# Side-chain substitutions in a minibinder against a bS18 acetyltransferase

The site on [ribosomal protein bS18]-alanine N-acetyltransferase from Actinomycetes poses a problem of mixed chemistry. Its strands and loops place aromatic and aliphatic side chains among charged ones, so a binder must cover nonpolar surface while accommodating groups that prefer water.

Target sequence: MTTGTVTIGPLQHADVPKCHEIELALFPGEDPWSENAFHSELDNGNYYIGAYAADELVGYAGLAASPHEASVHTIAVVKHWQGRGVGKLLLRTLLARADEIGVPVYLEVRTDNEPAIAMYLAHGFEHLGLRRRYYQPSGADAYTMGRPAQSV

Starting 67-residue minibinder: SEEEAREEFERAAREFLRRGDEASFRELKRVRERVFPKLSARAQFLIMYPFRELRDRYLGPSQRRAR

A model of the two together, with the target as the first chain:
């Protein structure tokens, strides 16, 4: 059961220190993104959104889109907010942008991240392949998943 | 036809895998642009996966952190 109201809004450069903090908490030893990586994504004009509870950033997601395809670059939710629908809300917001453009969406996900894989399958993603040792330094594998274009 | 468009892309992809040089990558991109509008949405979706892998091989992966 969700215990608070979460709103989606555009991710701002001012949010980046908190994004980095969340990266460090969620992905220790998995080469968490630097603040500069987040700033670069925003400066490139990629579609980045935040999930906010009482003005506190509790998750973020980013989509890079081109005329032929879109890629989910990141989607993350702080641990104590996981399993409460925030990830689904973030994902659906990115997919709505991809649907406006009319492009397929691709992503990589850890093979052992069963909740995320289930969420992606429920939203029209299919398995496409496996990338061995995609995540470093852990050496974890990733599935590549994709969702066909859903033009309206 | 859509079959002919797919075959054209596959030939360019094989040539890129064989050569691995800038000219063959530019040709792969050019062929993708030419054939893409002739393909169904399903076919576009399916050929983008191998294209993305070939692009990563040539350019290196972009900043991506699937979660």
């Amino acid at each position: 059961m969700t215990t608070g109201t979460v709103t989606i809004g555009p991710l701002q450069h001012a949010d980046v220190p908190k994004c980095h903090e969340i990266e460090l908490a969620l992905f220790p030893g998995e080469d968490p993104w630097s603040e500069n990586a987040f700033h670069s994504e925003l400066d490139n004009g990629n579609y980045y959104i935040g999930a906010y509870a009482a003005d506190e950033l509790v998750g973020y997601a980013g989509l890079a889109a081109s005329p032929h395809e879109a890629s989910v670059h990141t989607i993350a939710v702080v641990k104590h907010w996981q399993g409460r629908g925030v990830g689904k809300l973030l994902l659906r917001t990115l997919l709505a942008r991809a649907d406006e453009i009319g492009v397929p969406v691709y992503l990589e996900v850890r093979t052992d991240n069963e909740p995320a894989i289930a969420m992606y399958l429920a939203h029209g993603f299919e398995h496409l392949g496996l990338r061995r040792r995609y995540y470093q330094p852990s050496g974890a594998d990733a599935y590549t998943m994709g969702r066909p274009a859903q033009s309206v | 036809s859509e079959e002919e468009a797919r075959e054209e892309f596959e030939r360019a992809a094989r040539e890129f895998l064989r050569r691995g040089d800038e000219a063959s990558f530019r040709e792969l991109k050019r062929v993708r642009e030419r054939v893409f509008p002739k393909l169904s949405a399903r076919a576009q979706f399916l050929i983008m996966y191998p294209f993305r892998e070939l692009r990563d091989r040539y350019l290196g992966p972009s900043q991506r952190r699937a979660r």

Every verdict on binding comes from an interface prediction, and the structures too are computed, not measured. Each round modifies the parent sequence, meaning the best design so far, and is compared with it.

## Round 1: F36V

F36V, in binder helix 2, leaves predicted affinity about the same. The phenylalanine rests against target H68, which the shorter valine hardly reaches. Binder M48 picks up contact with H68, possibly compensating. The substitution is not kept.

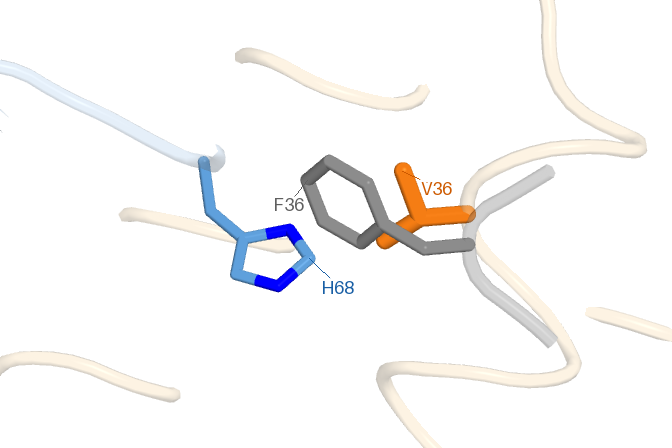
F36V beside target H68, with the old side chain gray, the new one orange and target residues blue. Throughout, dashed lines are the polar contacts of just the one model drawn; the text goes by what most predictions agree on, which may be fewer bonds.

## Round 2: F45N/M48F/D56I

The helix 3 variant F45N/M48F/D56I ranks far worse and is discarded. In the parent sequence, F45 lies among target P104, Y106, L128, P148 and their neighbors, M48 meets target E69 and Y106, and D56 pairs with target R131. The variant cannot be placed reliably. Lost nonpolar packing, crowding or the missing charge could each contribute.

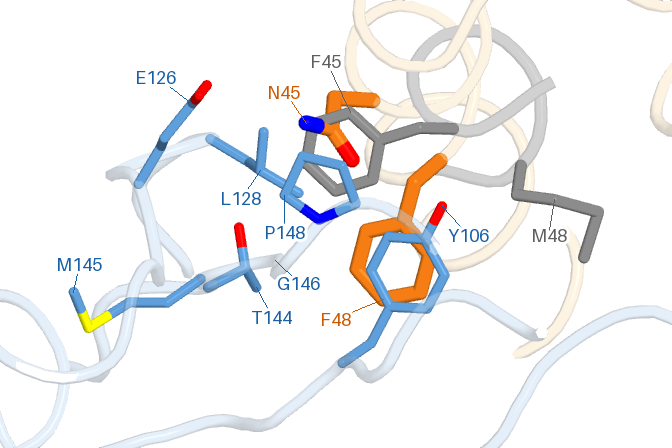
F45N/M48F with target residues including Y106, L128 and P148.

## Round 3: A66P

With A66P, in the binder's C-terminal tail, the ranking is essentially unchanged. Proline preserves the backbone hydrogen bond to target Y135 and adds packing against target H73, to no evident benefit. The parent sequence keeps alanine.

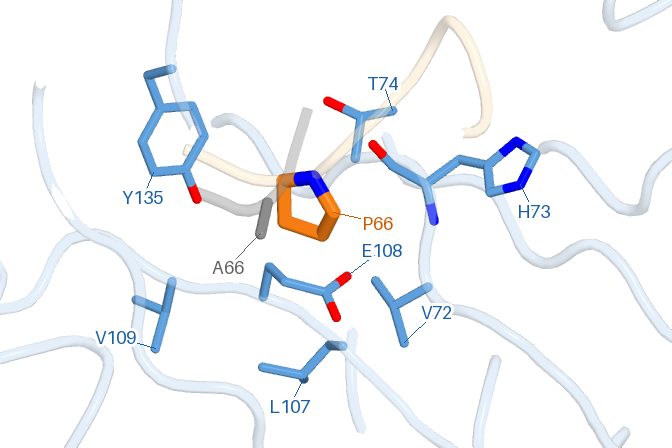
A66P near target H73, E108 and Y135.

## Round 4: F45K/R52Q/Q63R

Predicted affinity decreases sharply with F45K/R52Q/Q63R, which is rejected. No dependable binding geometry emerges. Lysine would bring a charge into the largely nonpolar surroundings of binder F45, and glutamine cannot reproduce the salt bridges from binder R52 to target E69 and E108. Either seems a likelier cause than replacing tail residue Q63, which only grazes the target.

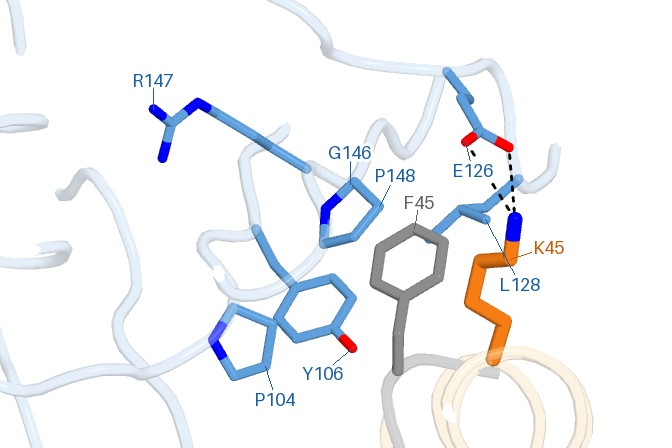
F45K among target P104, Y106, L128 and P148.

## Round 5: F45L

F45L increases predicted affinity and enters the parent sequence. Leucine touches the same target residues as phenylalanine and retains the backbone hydrogen bond to target Y106. Binder A41 now reaches target A149, binder M48 reaches target H68, and binder Y49 gains a backbone hydrogen bond to Y106. The smaller hydrophobic side chain may let helix 3 settle more closely.

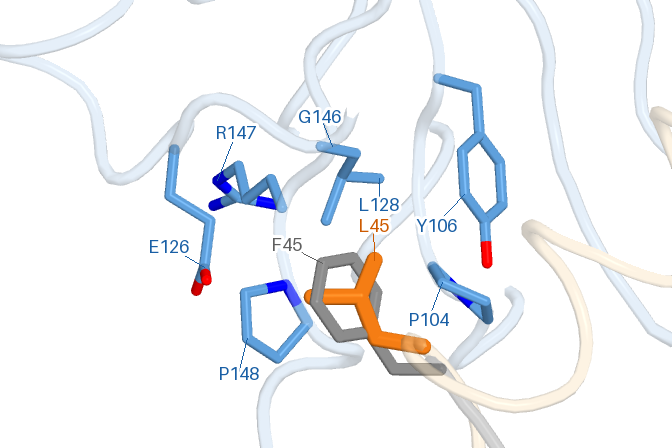
F45L with target P104, Y106, L128 and P148.

## Round 6: R42Q/Y49A/Q63P

R42Q/Y49A/Q63P ranks much worse and is dropped. On helix 3, A49 still touches target L128 but lacks the tyrosine's contacts with target T144 and Y106, while Q42 turns a salt bridge with target E126 into a hydrogen bond. In the tail, P63 trades a backbone hydrogen bond to target H73 for contact with target W33. The packing recently gained by binder A41 and M48 also disappears. Removing the aromatic ring is a plausible cause, though not an isolated one.

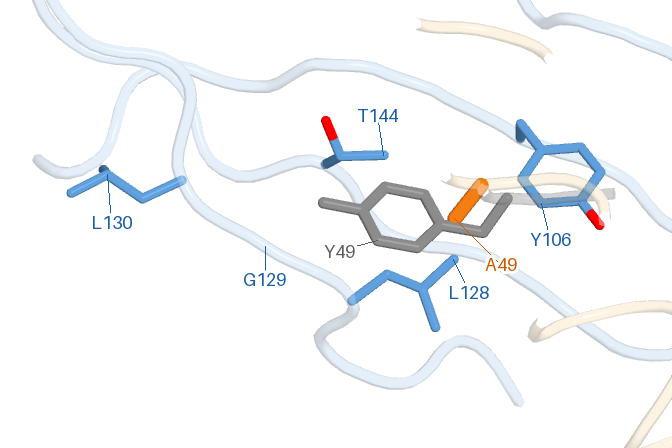
Y49A facing target Y106, L128 and T144.

## Round 7: A41W/R52L/E53D

Predicted affinity is far lower for A41W/R52L/E53D, all in helix 3, so the parent sequence stands. The variant's position on the target is uncertain. Tryptophan may be too bulky where binder A41 meets target A149, leucine cannot form the salt bridges of binder R52, and aspartate shortens the side chain that reaches target R131.

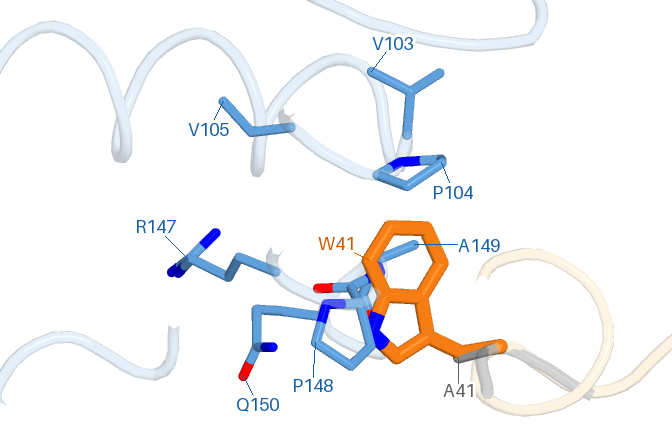
A41W, laid onto the earlier design's pose, near target P104, P148 and A149.

## Round 8: R32G/R42A/Q63N

R32G/R42A/Q63N brings a large decrease in predicted affinity and is set aside. Without a trustworthy complex, only the old contacts offer clues: binder R32 leans on target H68, binder R42 pairs with target E126, and binder Q63 has a backbone hydrogen bond to target H73. Besides removing a contact, glycine might destabilize helix 2.

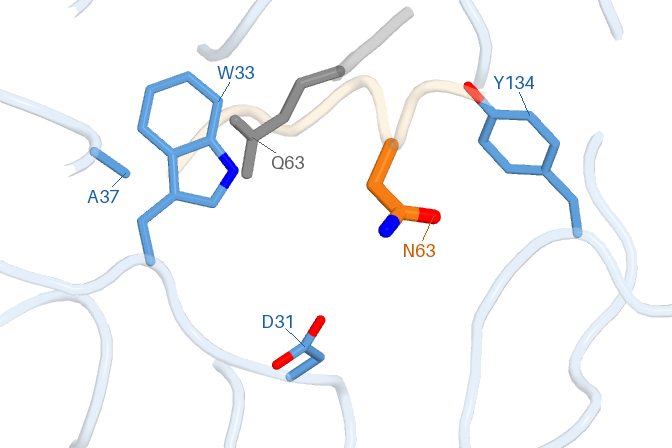
Q63N, superimposed on the earlier design's pose, with target D31, W33, A37 and Y134.

## Round 9: R42Q/A43G/Y58F

R42Q/A43G/Y58F ranks better, and all three helix 3 substitutions are carried forward. Q42 makes a hydrogen bond to target E126 in place of the salt bridge, while binder positions 43 and 58 have no persistent target contact before or after. These contacts do not explain the gain. The result does suggest that R42Q alone did not cause the decline in round 6.

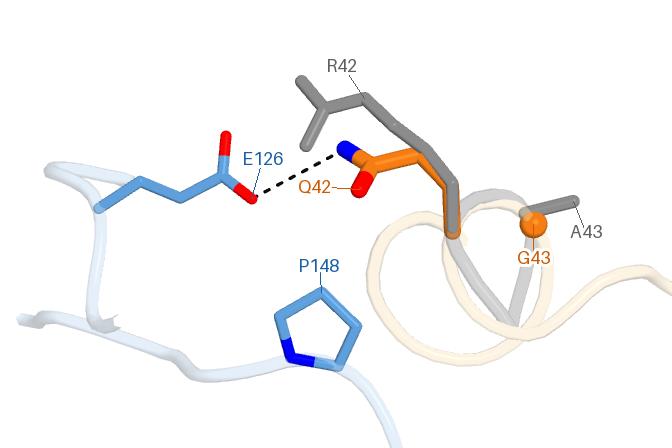
R42Q/A43G near target E126 and P148.

## Round 10: E15A

E15A makes little difference to predicted affinity and is not adopted. Neither side chain at this helix 1 position steadily engages the target, consistent with a charge that matters little to the interface.

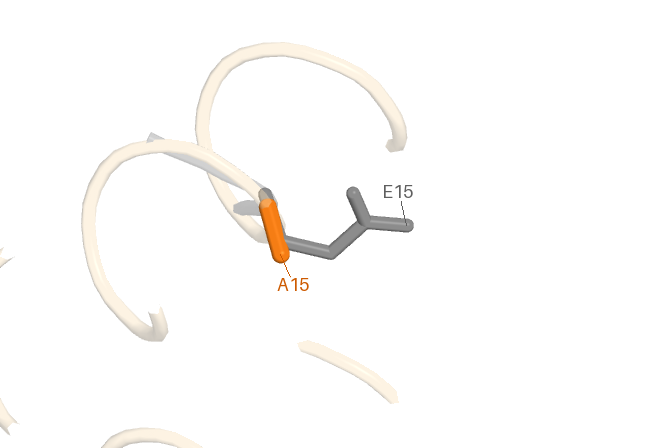
E15A, with no target residue close enough to draw.

## Round 11: R32M/L45F/Q63P

R32M/L45F/Q63P ranks about level with the parent sequence, which is retained. Methionine, like arginine, lies against target H68, and P63 only brushes the target. F45 keeps the leucine's partners except target P104. Binder Y49 gains a hydrogen bond to the backbone of target L128, but binder Q42 loses its bond to target E126 and binder R52 its salt bridge to target E108. Phenylalanine is evidently tolerated, and the other changes may mask the advantage leucine showed in round 5.

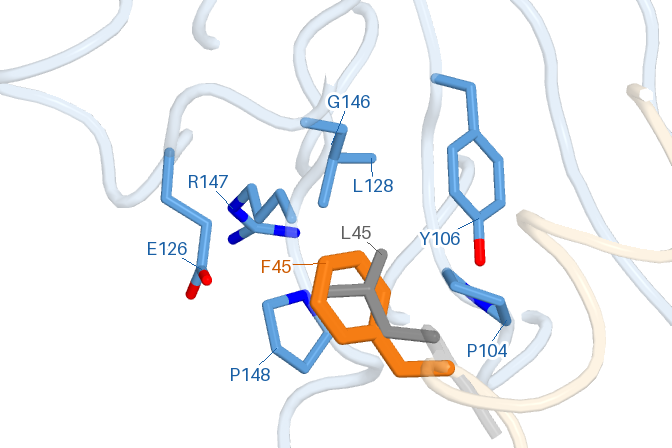
L45F amid target P104, Y106, E126 and L128.

## Round 12: L45V

L45V lowers predicted affinity greatly and is rejected. Valine keeps the backbone hydrogen bond to target Y106, but its packing shrinks to target L128 and P148. Hydrophobicity alone thus appears insufficient: a short, β-branched side chain probably cannot fill the space that leucine or phenylalanine occupies.

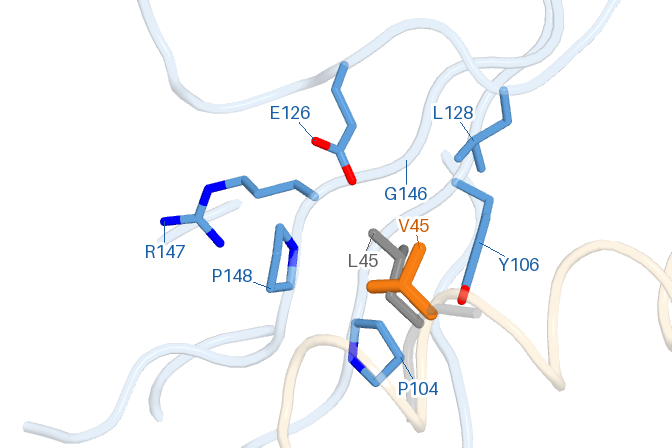
L45V with target Y106, L128, G146 and P148.

## Round 13: R55W/A66K

The pair R55W/A66K ranks far worse and is not retained. Tryptophan gives up the helix 3 salt bridge to target E69 without finding a stable partner, and binder R52 loses its hydrogen bond to target S71. In the tail, K66 exchanges contact with target V72 for target H73 and backbone hydrogen bonds to target Y134 and Y135. The polar losses along the helix may outweigh these additions.

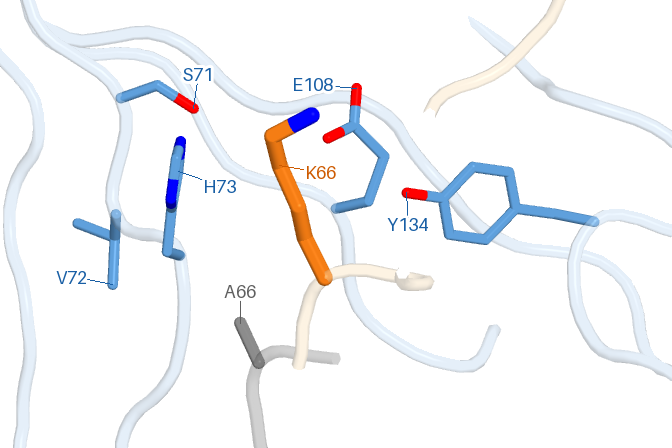
A66K, with the old binder laid onto the new pose, near target V72, H73 and Y134.

## Round 14: R26E

Predicted affinity holds roughly steady with R26E. This helix 2 position has no lasting target contact with either charge, which may explain why reversal is tolerated. Arginine stays.

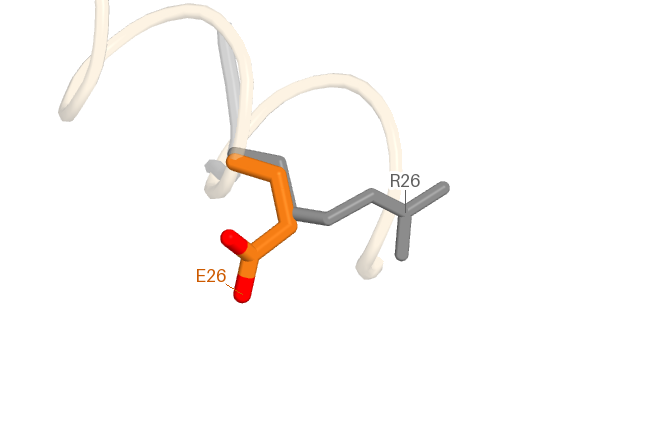
R26E, with no target residue within drawing range.

## Round 15: R55E/Q63M/R65K

For R55E/Q63M/R65K, predicted affinity is much lower, and the variant is discarded. E55 loses the salt bridge to target E69 and may repel it, although binder R32 now pairs with E69. M63 settles against target W33, and K65 still contacts target H73 and Y135, with its backbone hydrogen bond moving to the latter. Binder A41 and L45 both lose contacts. Together with round 13, this points to binder R55, though neither round changes it alone.

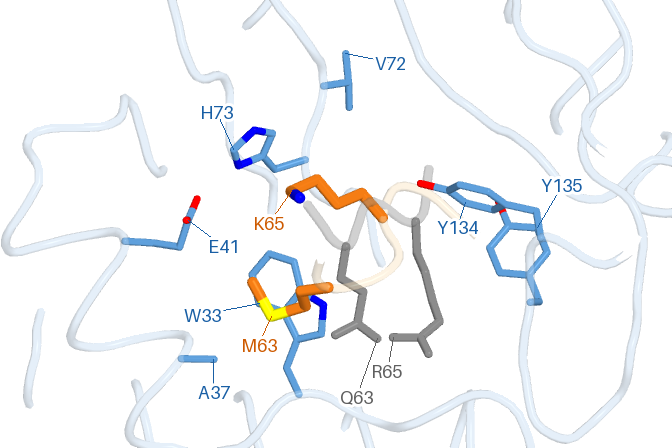
R65K/Q63M near target W33, H73 and Y135.

## Round 16: E33H

E33H, in helix 2, has no appreciable effect on the ranking and is not kept. Histidine maintains the glutamate's hydrogen bond to target H68 and adds packing against it, so a negative charge seems unnecessary here.

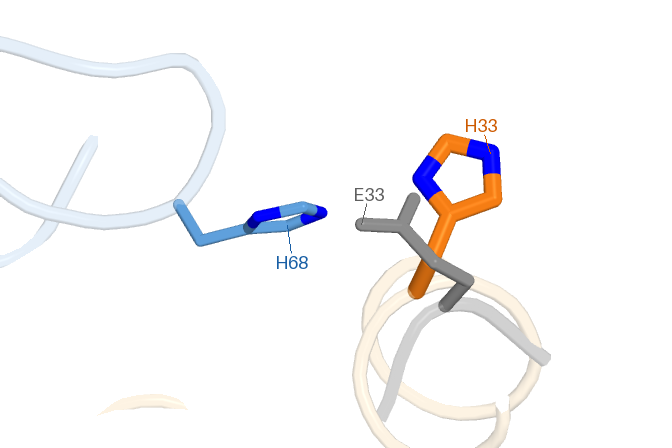
E33H next to target H68.

## Round 17: M48L

A steep decrease in predicted affinity follows M48L, so methionine remains. It spans target H68, E69 and Y106, whereas leucine touches target P104 and Y106. Binder L45 also loses its packing with P104, and binder R52 its packing with E69. Methionine's flexible, unbranched chain probably fits a gap where branching disturbs the neighbors.

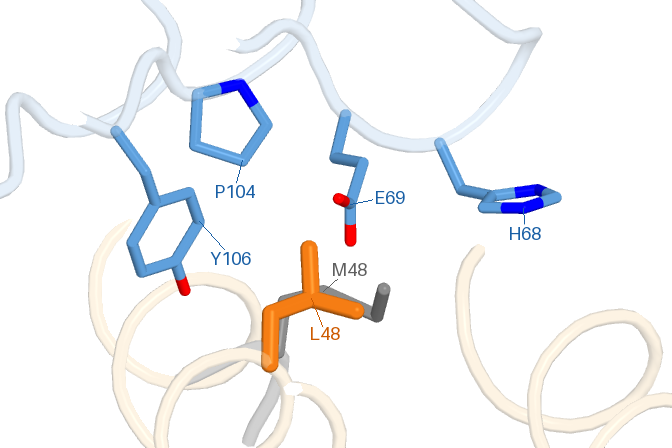
M48L among target H68, E69, P104 and Y106.

## Round 18: A41S

A41S gives about the same predicted affinity and is not adopted. Serine stays against target A149 and adds a hydrogen bond to its backbone, which may merely repay the cost of removing water from the hydroxyl.

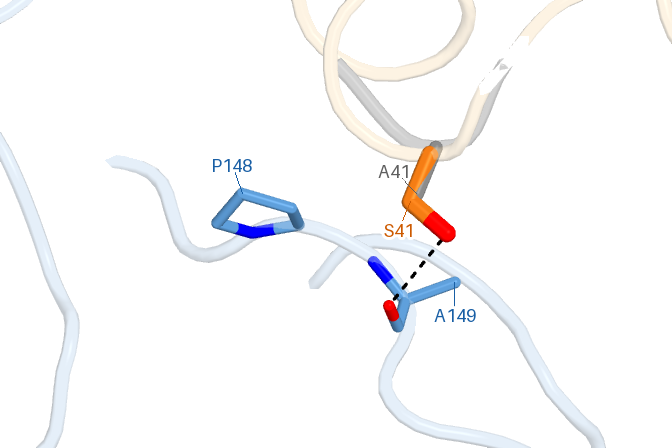
A41S beside target P148 and A149.

## Round 19: L17A/F36Y

Predicted affinity is higher with L17A/F36Y, and both substitutions are kept. Binder F36 touches target H68 and P104; tyrosine retains the H68 packing and adds a hydrogen bond to that residue's backbone. Position 17, in helix 1, has no regular target contact in either form. The new bond is a reasonable explanation, but an indirect effect of L17A cannot be excluded.

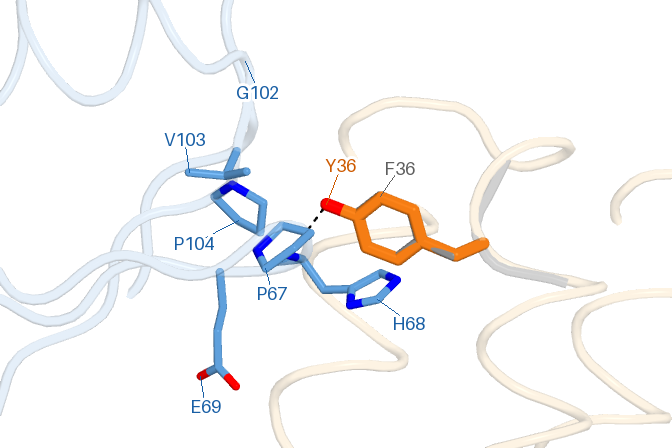
F36Y near target P67, H68 and P104.

## What the predictions favor

The best design carries L17A/F36Y/R42Q/A43G/F45L/Y58F. It ranks far better than the starting minibinder, and its interface is predicted with confidence.

Final sequence: SEEEAREEFERAAREFARRGDEASFRELKRVRERVYPKLSAQGQLLIMYPFRELRDRFLGPSQRRAR

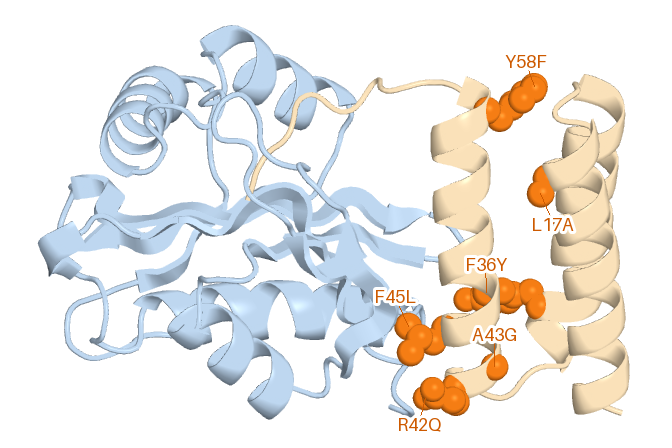
The whole final complex, with the target pale blue, the binder pale orange and side chains that differ from the start as orange spheres.

The predictions favor a helix that lays a nonpolar core over target Y106 and L128, with complementary charges alongside. The clearest evidence concerns binder position 45, where leucine does best and phenylalanine is tolerated, and position 48, where methionine is strongly preferred to leucine. Binder Y49 extends this core. Binder R52 and R55 pair with target E69, and binder E53 and D56 with target R131, although these five positions are tested only in combination.

At the edges, the models accept a small residue at binder position 41 and glutamine at 42, while helix 2 meets target H68 through packing and hydrogen bonds, including those of binder Y36. Extra tail contacts bring no clear benefit. For high predicted affinity, the changes to avoid are valine at binder position 45 and leucine at 48 and, less certainly, a polar residue at 45, truncation of Y49 and loss of the positive charges facing target E69.